Designing a minibinder for a YgjP-like metallopeptidase

The target, a YgjP-like metallopeptidase domain-containing protein from the Patescibacteria group: MRLALYRDGRVVLTLPFFVSYRRGRTFLESKRDWIREKTKDLVSRPENILHRGSKKEYRDSRKSARQLIEERLKYFQQFYAVTWKRVSIRNQKTRWGSCSRTGSLSFNYRLLLLPPHLRDYIVVHEMCHLKELNHSRRFWALVAKTFPDYKELRRELKPL

The starting binder, 63 residues long: MSEEERRVKFRVFLRPEKGGREFLLASYYIDENGNIVEAEKKKLPFPFPNPEDYVKEIAEILQ

Co-folded model of the target and the binder:
Amino acid sequence: MRLALYRDGRVVLTLPFFVSYRRGRTFLESKRDWIREKTKDLVSRPENILHRGSKKEYRDSRKSARQLIEERLKYFQQFYAVTWKRVSIRNQKTRWGSCSRTGSLSFNYRLLLLPPHLRDYIVVHEMCHLKELNHSRRFWALVAKTFPDYKELRRELKPL
Amino acid sequence: MSEEERRVKFRVFLRPEKGGREFLLASYYIDENGNIVEAEKKKLPFPFPNPEDYVKEIAEILQ
């Protein structure tokens, strides 16, 4: 008897059909805490946060998200000496933020739901695009001014 | 892909034979409140003892 949980969210129960329900249930009950911990981890992952929410949550959170993001932009501005044209708060399920060639910044309202270190990394990432549009060596050198650990943060934000 | 398919986060499979194929039993998504919700439930194409009871047990654990 085996239980596997994969990073893509597959839960695979390997039970030969010879196994009685009693034995199968006892096995599954023995895995209860393990299942709960592993599924809790999957739900809290950044990629899963992107798929949460409702139009009501977006409307109710836009002001708080804007306030937080603008506060963080102002804080990090002292390290990068950049200016931006506009800040938009979006309800996208595919990305955390973006920067246009004209200096408009966009951020997902779900940044409110991320741990502070990931949220701040995303803010700095988009700020650095105001100087370097491509993910060049120069771009990453800018990010590293405040996030020298950016490689780890990228891994935490990647889909599994 | 439908919007519901893009929202599905967990798929529960039965493997009735070691090294054999997997059969989908149920799919789940995360609702706006962060709760795990059943999206789909499938019948097995063969007899198996208590497949619905295993799905019920896993669903209770996932809650």

The site comprises a target strand running through G9–L15, a loop around F17, and a helical surface from Y21 to V43. The binder pairs its first strand with the target's and lays its helix alongside. Every structure and every gain, loss or tie described here is computed, not measured.

Substitutions are always in the binder. Each design is compared with the reference, the best design so far, which is initially the starting binder.

1. Problem: Binder R6 has no steady target contact, and E32 only grazes target E57. What does R6M+E32K do? Solution: It ranks far worse, with no reliable pose. The contacts of these two loop residues do not explain the loss.

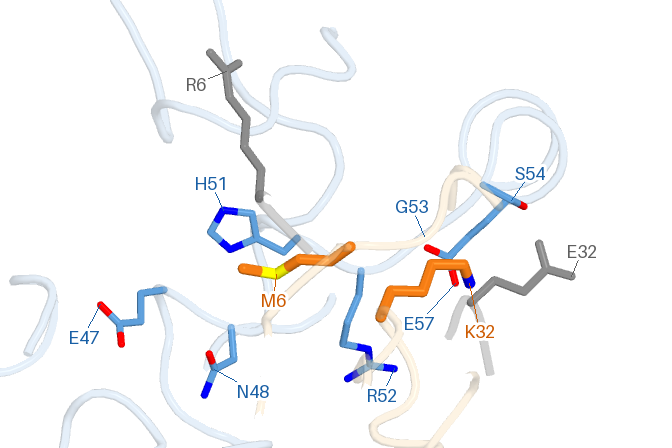
R6M+E32K overlaid on the reference pose near target H51, R52 and E57, with old side chains gray, new ones orange and target residues blue. The close-ups each come from a single predicted structure, whose polar contacts are dashed; the text goes by what most predictions agree on, which may be fewer bonds.

2. Problem: Binder K9 brushes target D8, G9 and N48, while F10 packs against target G9, T39, L42 and V43. How does K9P+F10E fare? Solution: The calculation strongly disfavors it and finds no convincing pose. Proline may disrupt the strand, and glutamate puts charge on a largely nonpolar patch.

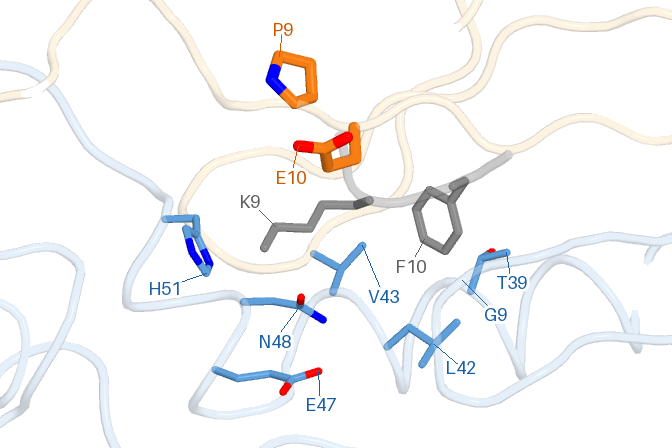
K9P+F10E overlaid on the reference pose near target T39, L42 and V43.

3. Problem: Binder D53 rests on target Y21, and Y54 on target L13, L15, Y21 and G24. What follows from D53F+Y54T? Solution: Binding is predicted to be severely impaired, and placement is uncertain. Threonine probably cannot cover the surface that tyrosine does, though D53F may also contribute.

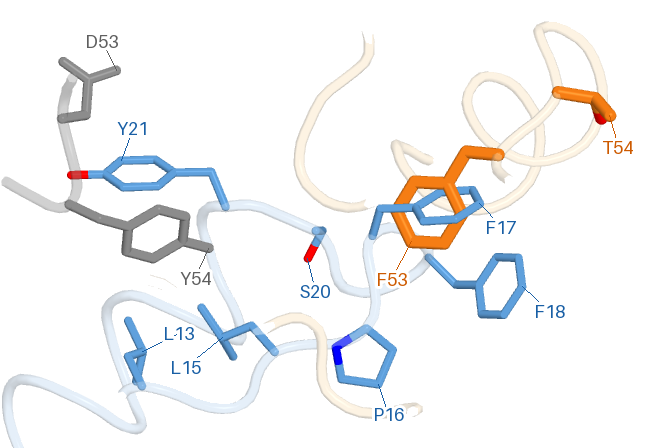
D53F+Y54T overlaid on the reference pose near target L13, L15 and Y21.

4. Problem: Binder R11 forms backbone hydrogen bonds with target G9 and V11, and E32 skims target E57. What about R11S+E32Y? Solution: This design ranks much worse and has no dependable pose. Serine retains the backbone groups but favors strands less, which might weaken the pairing.

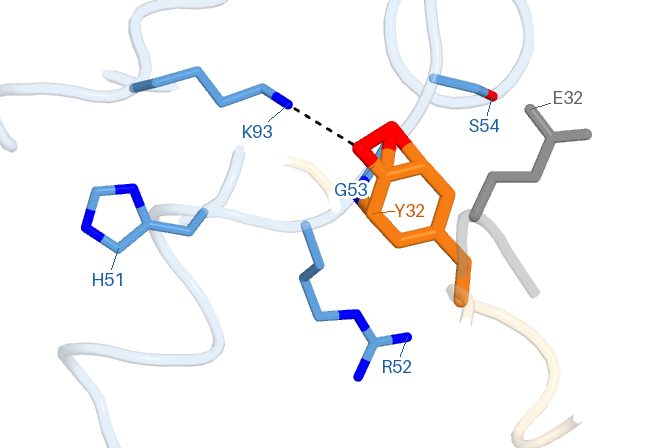
E32Y near target H51, R52 and G53.

5. Problem: Binder E32 lies at the edge of target E57, and I58 packs against target L28. How does E32K+I58E compare? Solution: By the model, it is far less likely to bind, and no clear pose emerges. Burying glutamate against leucine is a plausible cost, though E32K is not tested alone.

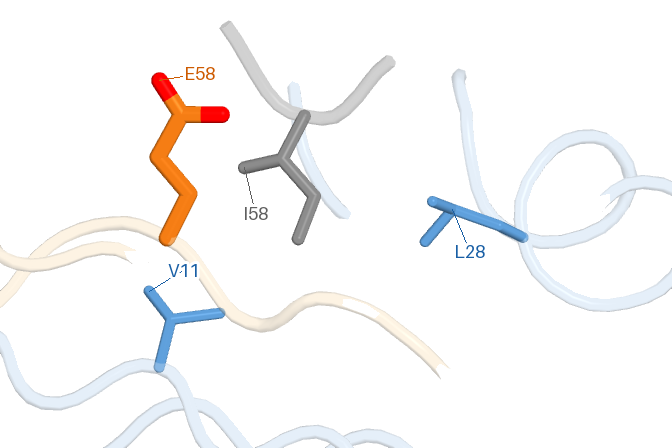
I58E overlaid on the reference pose near target V11 and L28.

6. Problem: Binder R6 makes no lasting contact, and K9 lightly touches target D8, G9 and N48. What does R6Q+K9E do? Solution: It ranks worse, without a reliable pose. Removing positive charge beside target D8 might matter, but such light contacts explain little.

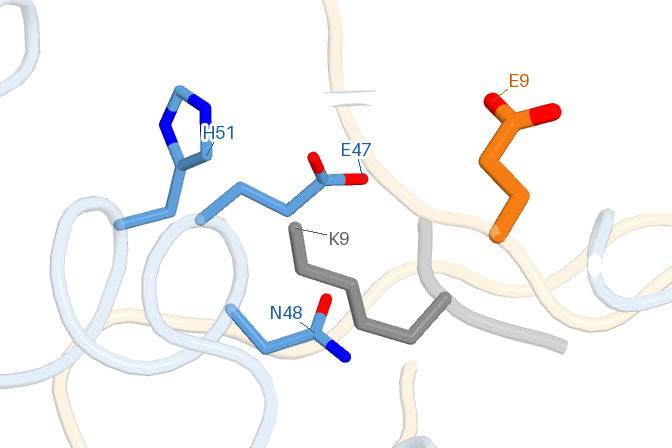
K9E near target E47, N48 and H51.

7. Problem: Binder F10 sits on target G9, T39, L42 and V43, and Y54 on target L13, L15, Y21 and G24. How does F10M+Y54F fare? Solution: It is heavily disfavored by the calculation, which cannot place it confidently. Both replacements are hydrophobic, so the shape of F10, the hydroxyl of Y54, or both may matter.

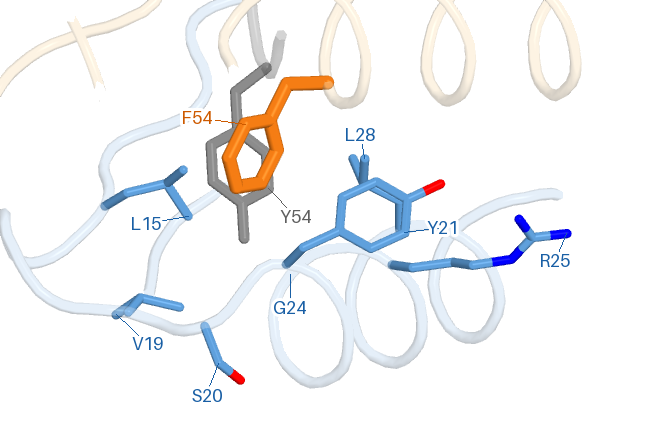
Y54F near target L15, S20, Y21 and G24.

8. Problem: Binder F23 has no steady target contact, while Y54 spans target L13, L15, Y21 and G24. What comes of F23Y+Y54I? Solution: The pair is predicted to impair binding and leaves the pose unresolved. Branched isoleucine may fit poorly where a flat ring lies, and F23Y could affect the binder's fold.

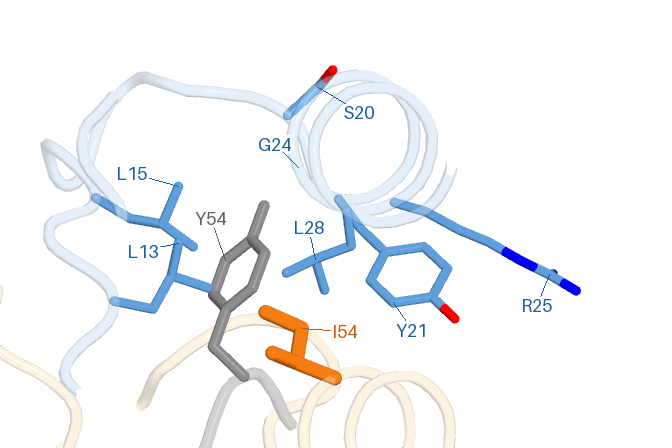
Y54I near target L13, L15 and Y21.

9. Problem: Binder F13 packs against target R10 and V12 and pairs through its backbone with target V11 and L13. Binder P49 touches target F17. What about F13W+P49Y? Solution: The design ranks far worse, with no trustworthy pose. Tryptophan may crowd the paired strands, or losing proline may loosen the binder's loop.

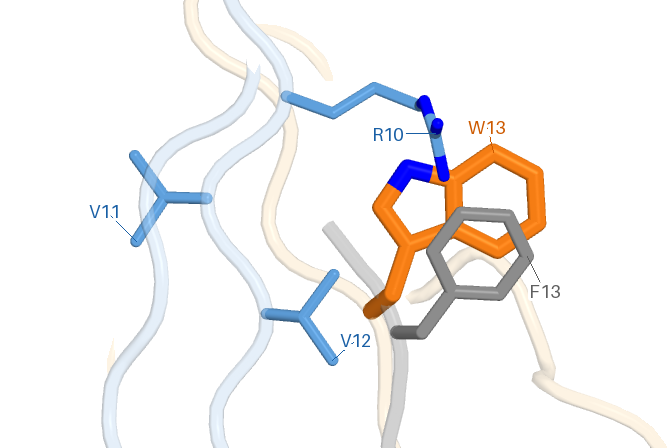
F13W near target R10, V11 and V12.

10. Problem: Binder P16 grazes target L15, P16 and F17, and E32 grazes target E57. What does P16F+E32G do? Solution: It ranks better and becomes the reference. F16 packs against target F17, while G32 brushes target G53 and E57. Binder L14 now touches target L15, and binder E17 hydrogen-bonds to the backbones of target M1 and L15. Removing proline plausibly lets the strand pairing extend, although glycine may contribute too.

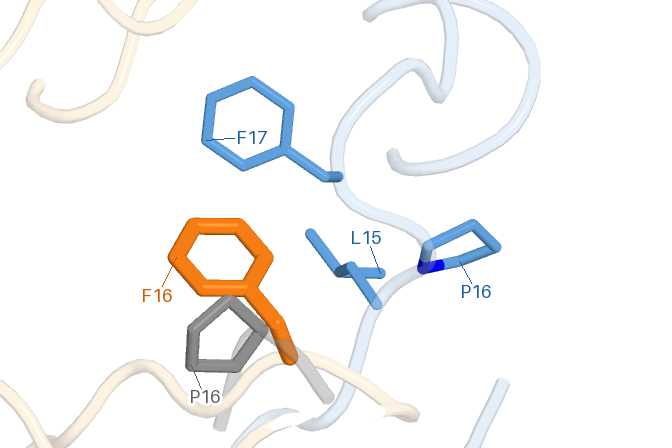
P16F near target L15, P16 and F17.

11. Problem: Binder R11 pairs with the backbone of target G9 and V11, and G32 skims target G53 and E57. How does R11I+G32N compare? Solution: The calculation disfavors it. I11 keeps the pairing, but N32 has no steady contact and the pose shifts. Binder E17 and K18 gain target F17, while binder K9, F10 and E17 lose target N48, V43 and M1, respectively. The losses may outweigh the gains.

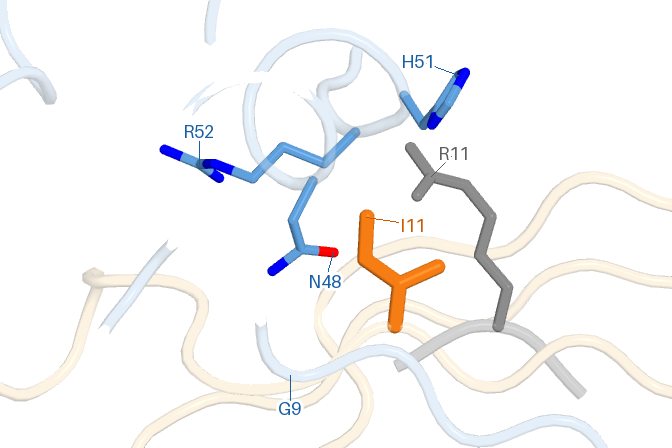
R11I near target G9, N48 and H51, with the old binder overlaid on the new pose.

12. Problem: Binder I30 touches target V43, and Y54 covers target L13, L15, Y21 and G24. What follows from I30M+Y54A? Solution: The model makes binding much less likely and settles on no clear pose. Alanine probably leaves a gap where the ring sat, though I30M may share the blame.

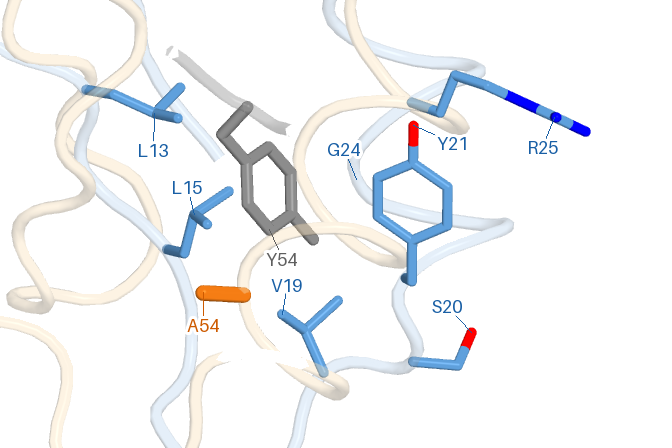
Y54A overlaid on the reference pose near target L13, L15 and Y21.

13. Problem: Binder E17 hydrogen-bonds to the backbones of target M1 and L15 and packs against target L15 and P16. D31 has no steady contact. How does E17D+D31P fare? Solution: It ranks far worse and cannot be placed reliably. The shorter aspartate may not reach target M1, and proline may distort the binder's second strand.

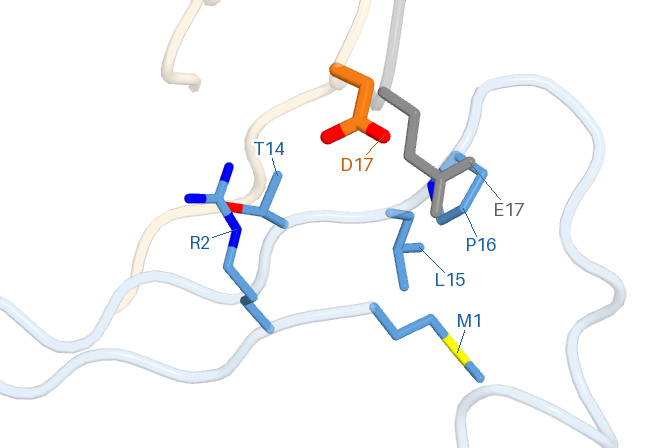
E17D near target M1, L15 and P16.

14. Problem: Binder D53 contacts target Y21, and Y54 contacts target L13, L15, Y21 and G24. What does D53L+Y54L do? Solution: Binding is predicted to suffer. Both leucines touch target Y21, and L54 keeps target G24 but misses target L13 and L15. Binder N50 loses target Y21, while G32 gains a backbone hydrogen bond to target G53. Leucine seems unable to bridge the target's helix and strand as tyrosine does.

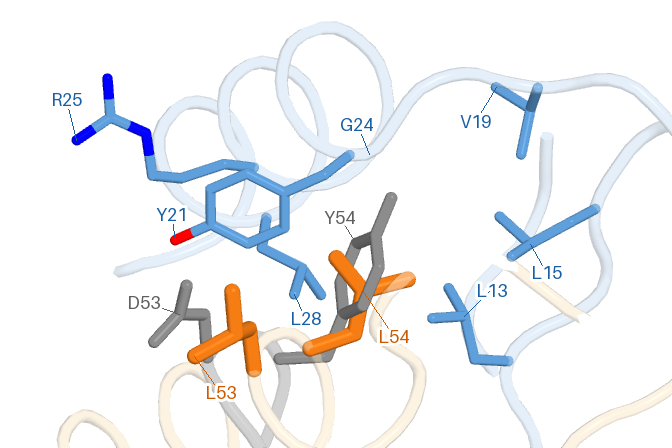
D53L+Y54L near target L13, L15, Y21 and G24.

15. Problem: Binder R15 now makes only backbone hydrogen bonds, to target L13 and L15. Binder E57 packs against target L28, near the like-charged target E29. What about R15L+E57L? Solution: The calculation favors it, and it becomes the reference. Binder L15 keeps the pairing and packs against target V12 and T14, while L57 lies on target R25, L28 and E29. Binder E17 and K18 gain target F17, though F10 loses target V43. Added nonpolar packing and relief of charge repulsion may both help.

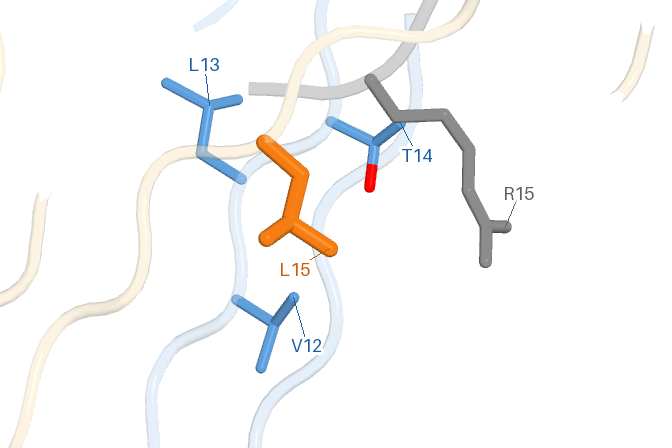
R15L near target V12, L13 and T14, with the old binder overlaid on the new pose.

16. Problem: Binder F16 packs against target F17, and V37 has no steady contact. How does F16V+V37T compare? Solution: It is predicted to improve binding and is carried forward as the reference. V16 still touches target F17, and T37 stays clear of the target. The contacts do not explain the gain, though valine's preference for strands might help.

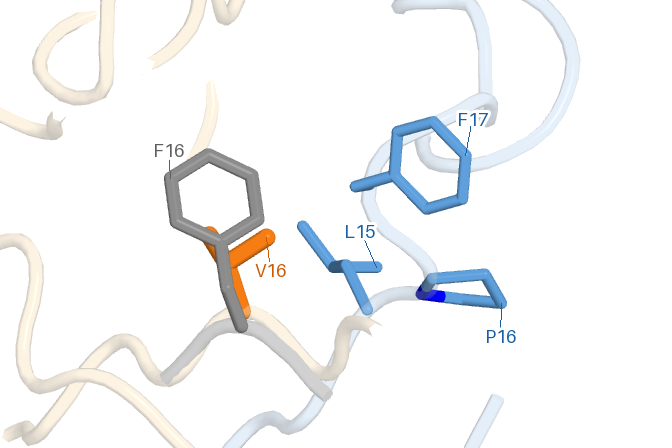
F16V near target L15, P16 and F17, with the old binder overlaid on the new pose.

17. Problem: Binder K9 grazes target G9 and V43. Binder L15 packs against target V12 and T14 and pairs with target L13 and L15. What does K9Y+L15E do? Solution: It ranks far worse, and the pose shifts. Y9 meets target H51. E15 keeps the pairing and hydrogen-bonds to target T14 but loses target V12, while binder E17 and K18 lose target F17. A polar bond may be a poor trade for nonpolar packing, though K9Y could also drive the shift.

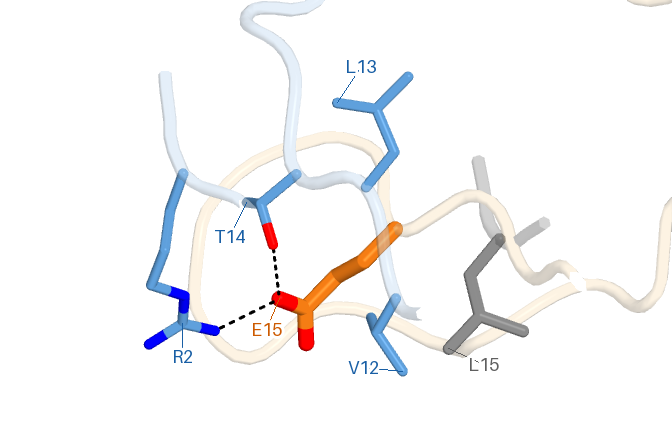
L15E near target V12, L13 and T14, with the old binder overlaid on the new pose.

Design 16 is the best overall. It carries R15L+P16V+E32G+V37T+E57L, ranks far better than the start, and has a confidently predicted interface.

Its sequence: MSEEERRVKFRVFLLVEKGGREFLLASYYIDGNGNITEAEKKKLPFPFPNPEDYVKLIAEILQ

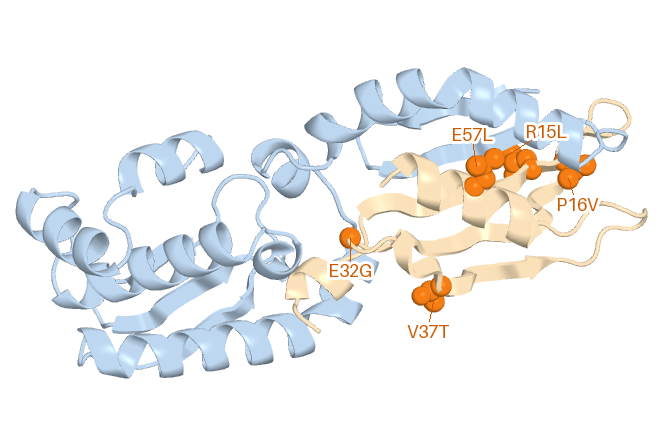
The final complex, with the target pale blue, the binder pale orange and side chains that differ from the start as orange spheres.

What does this target want from a binder? The predictions favor a long paired strand, with binder R11, F13, L15 and E17 hydrogen-bonding to the target backbone from G9 to F17. Along it, they favor phenylalanine at 10 against target T39 and V43, phenylalanine at 13 against target R10 and V12, leucine at 15 over target V12 and T14, and valine at 16 beside target F17, which binder F46 and F48 also touch.

On the binder's helix, they favor tyrosine at 54, bridging target L13, L15, Y21 and G24; every design replacing it ranks worse. Nonpolar L57, I58, I61 and L62 cover the target helix from R25 to T39, and binder E60 forms a salt bridge with target R32.

The calculations argue against proline within the binder's strands, acidic side chains at 10, 15, 57 or 58, and smaller residues at 54. Because substitutions always come in pairs, each preference at a single position remains an inference.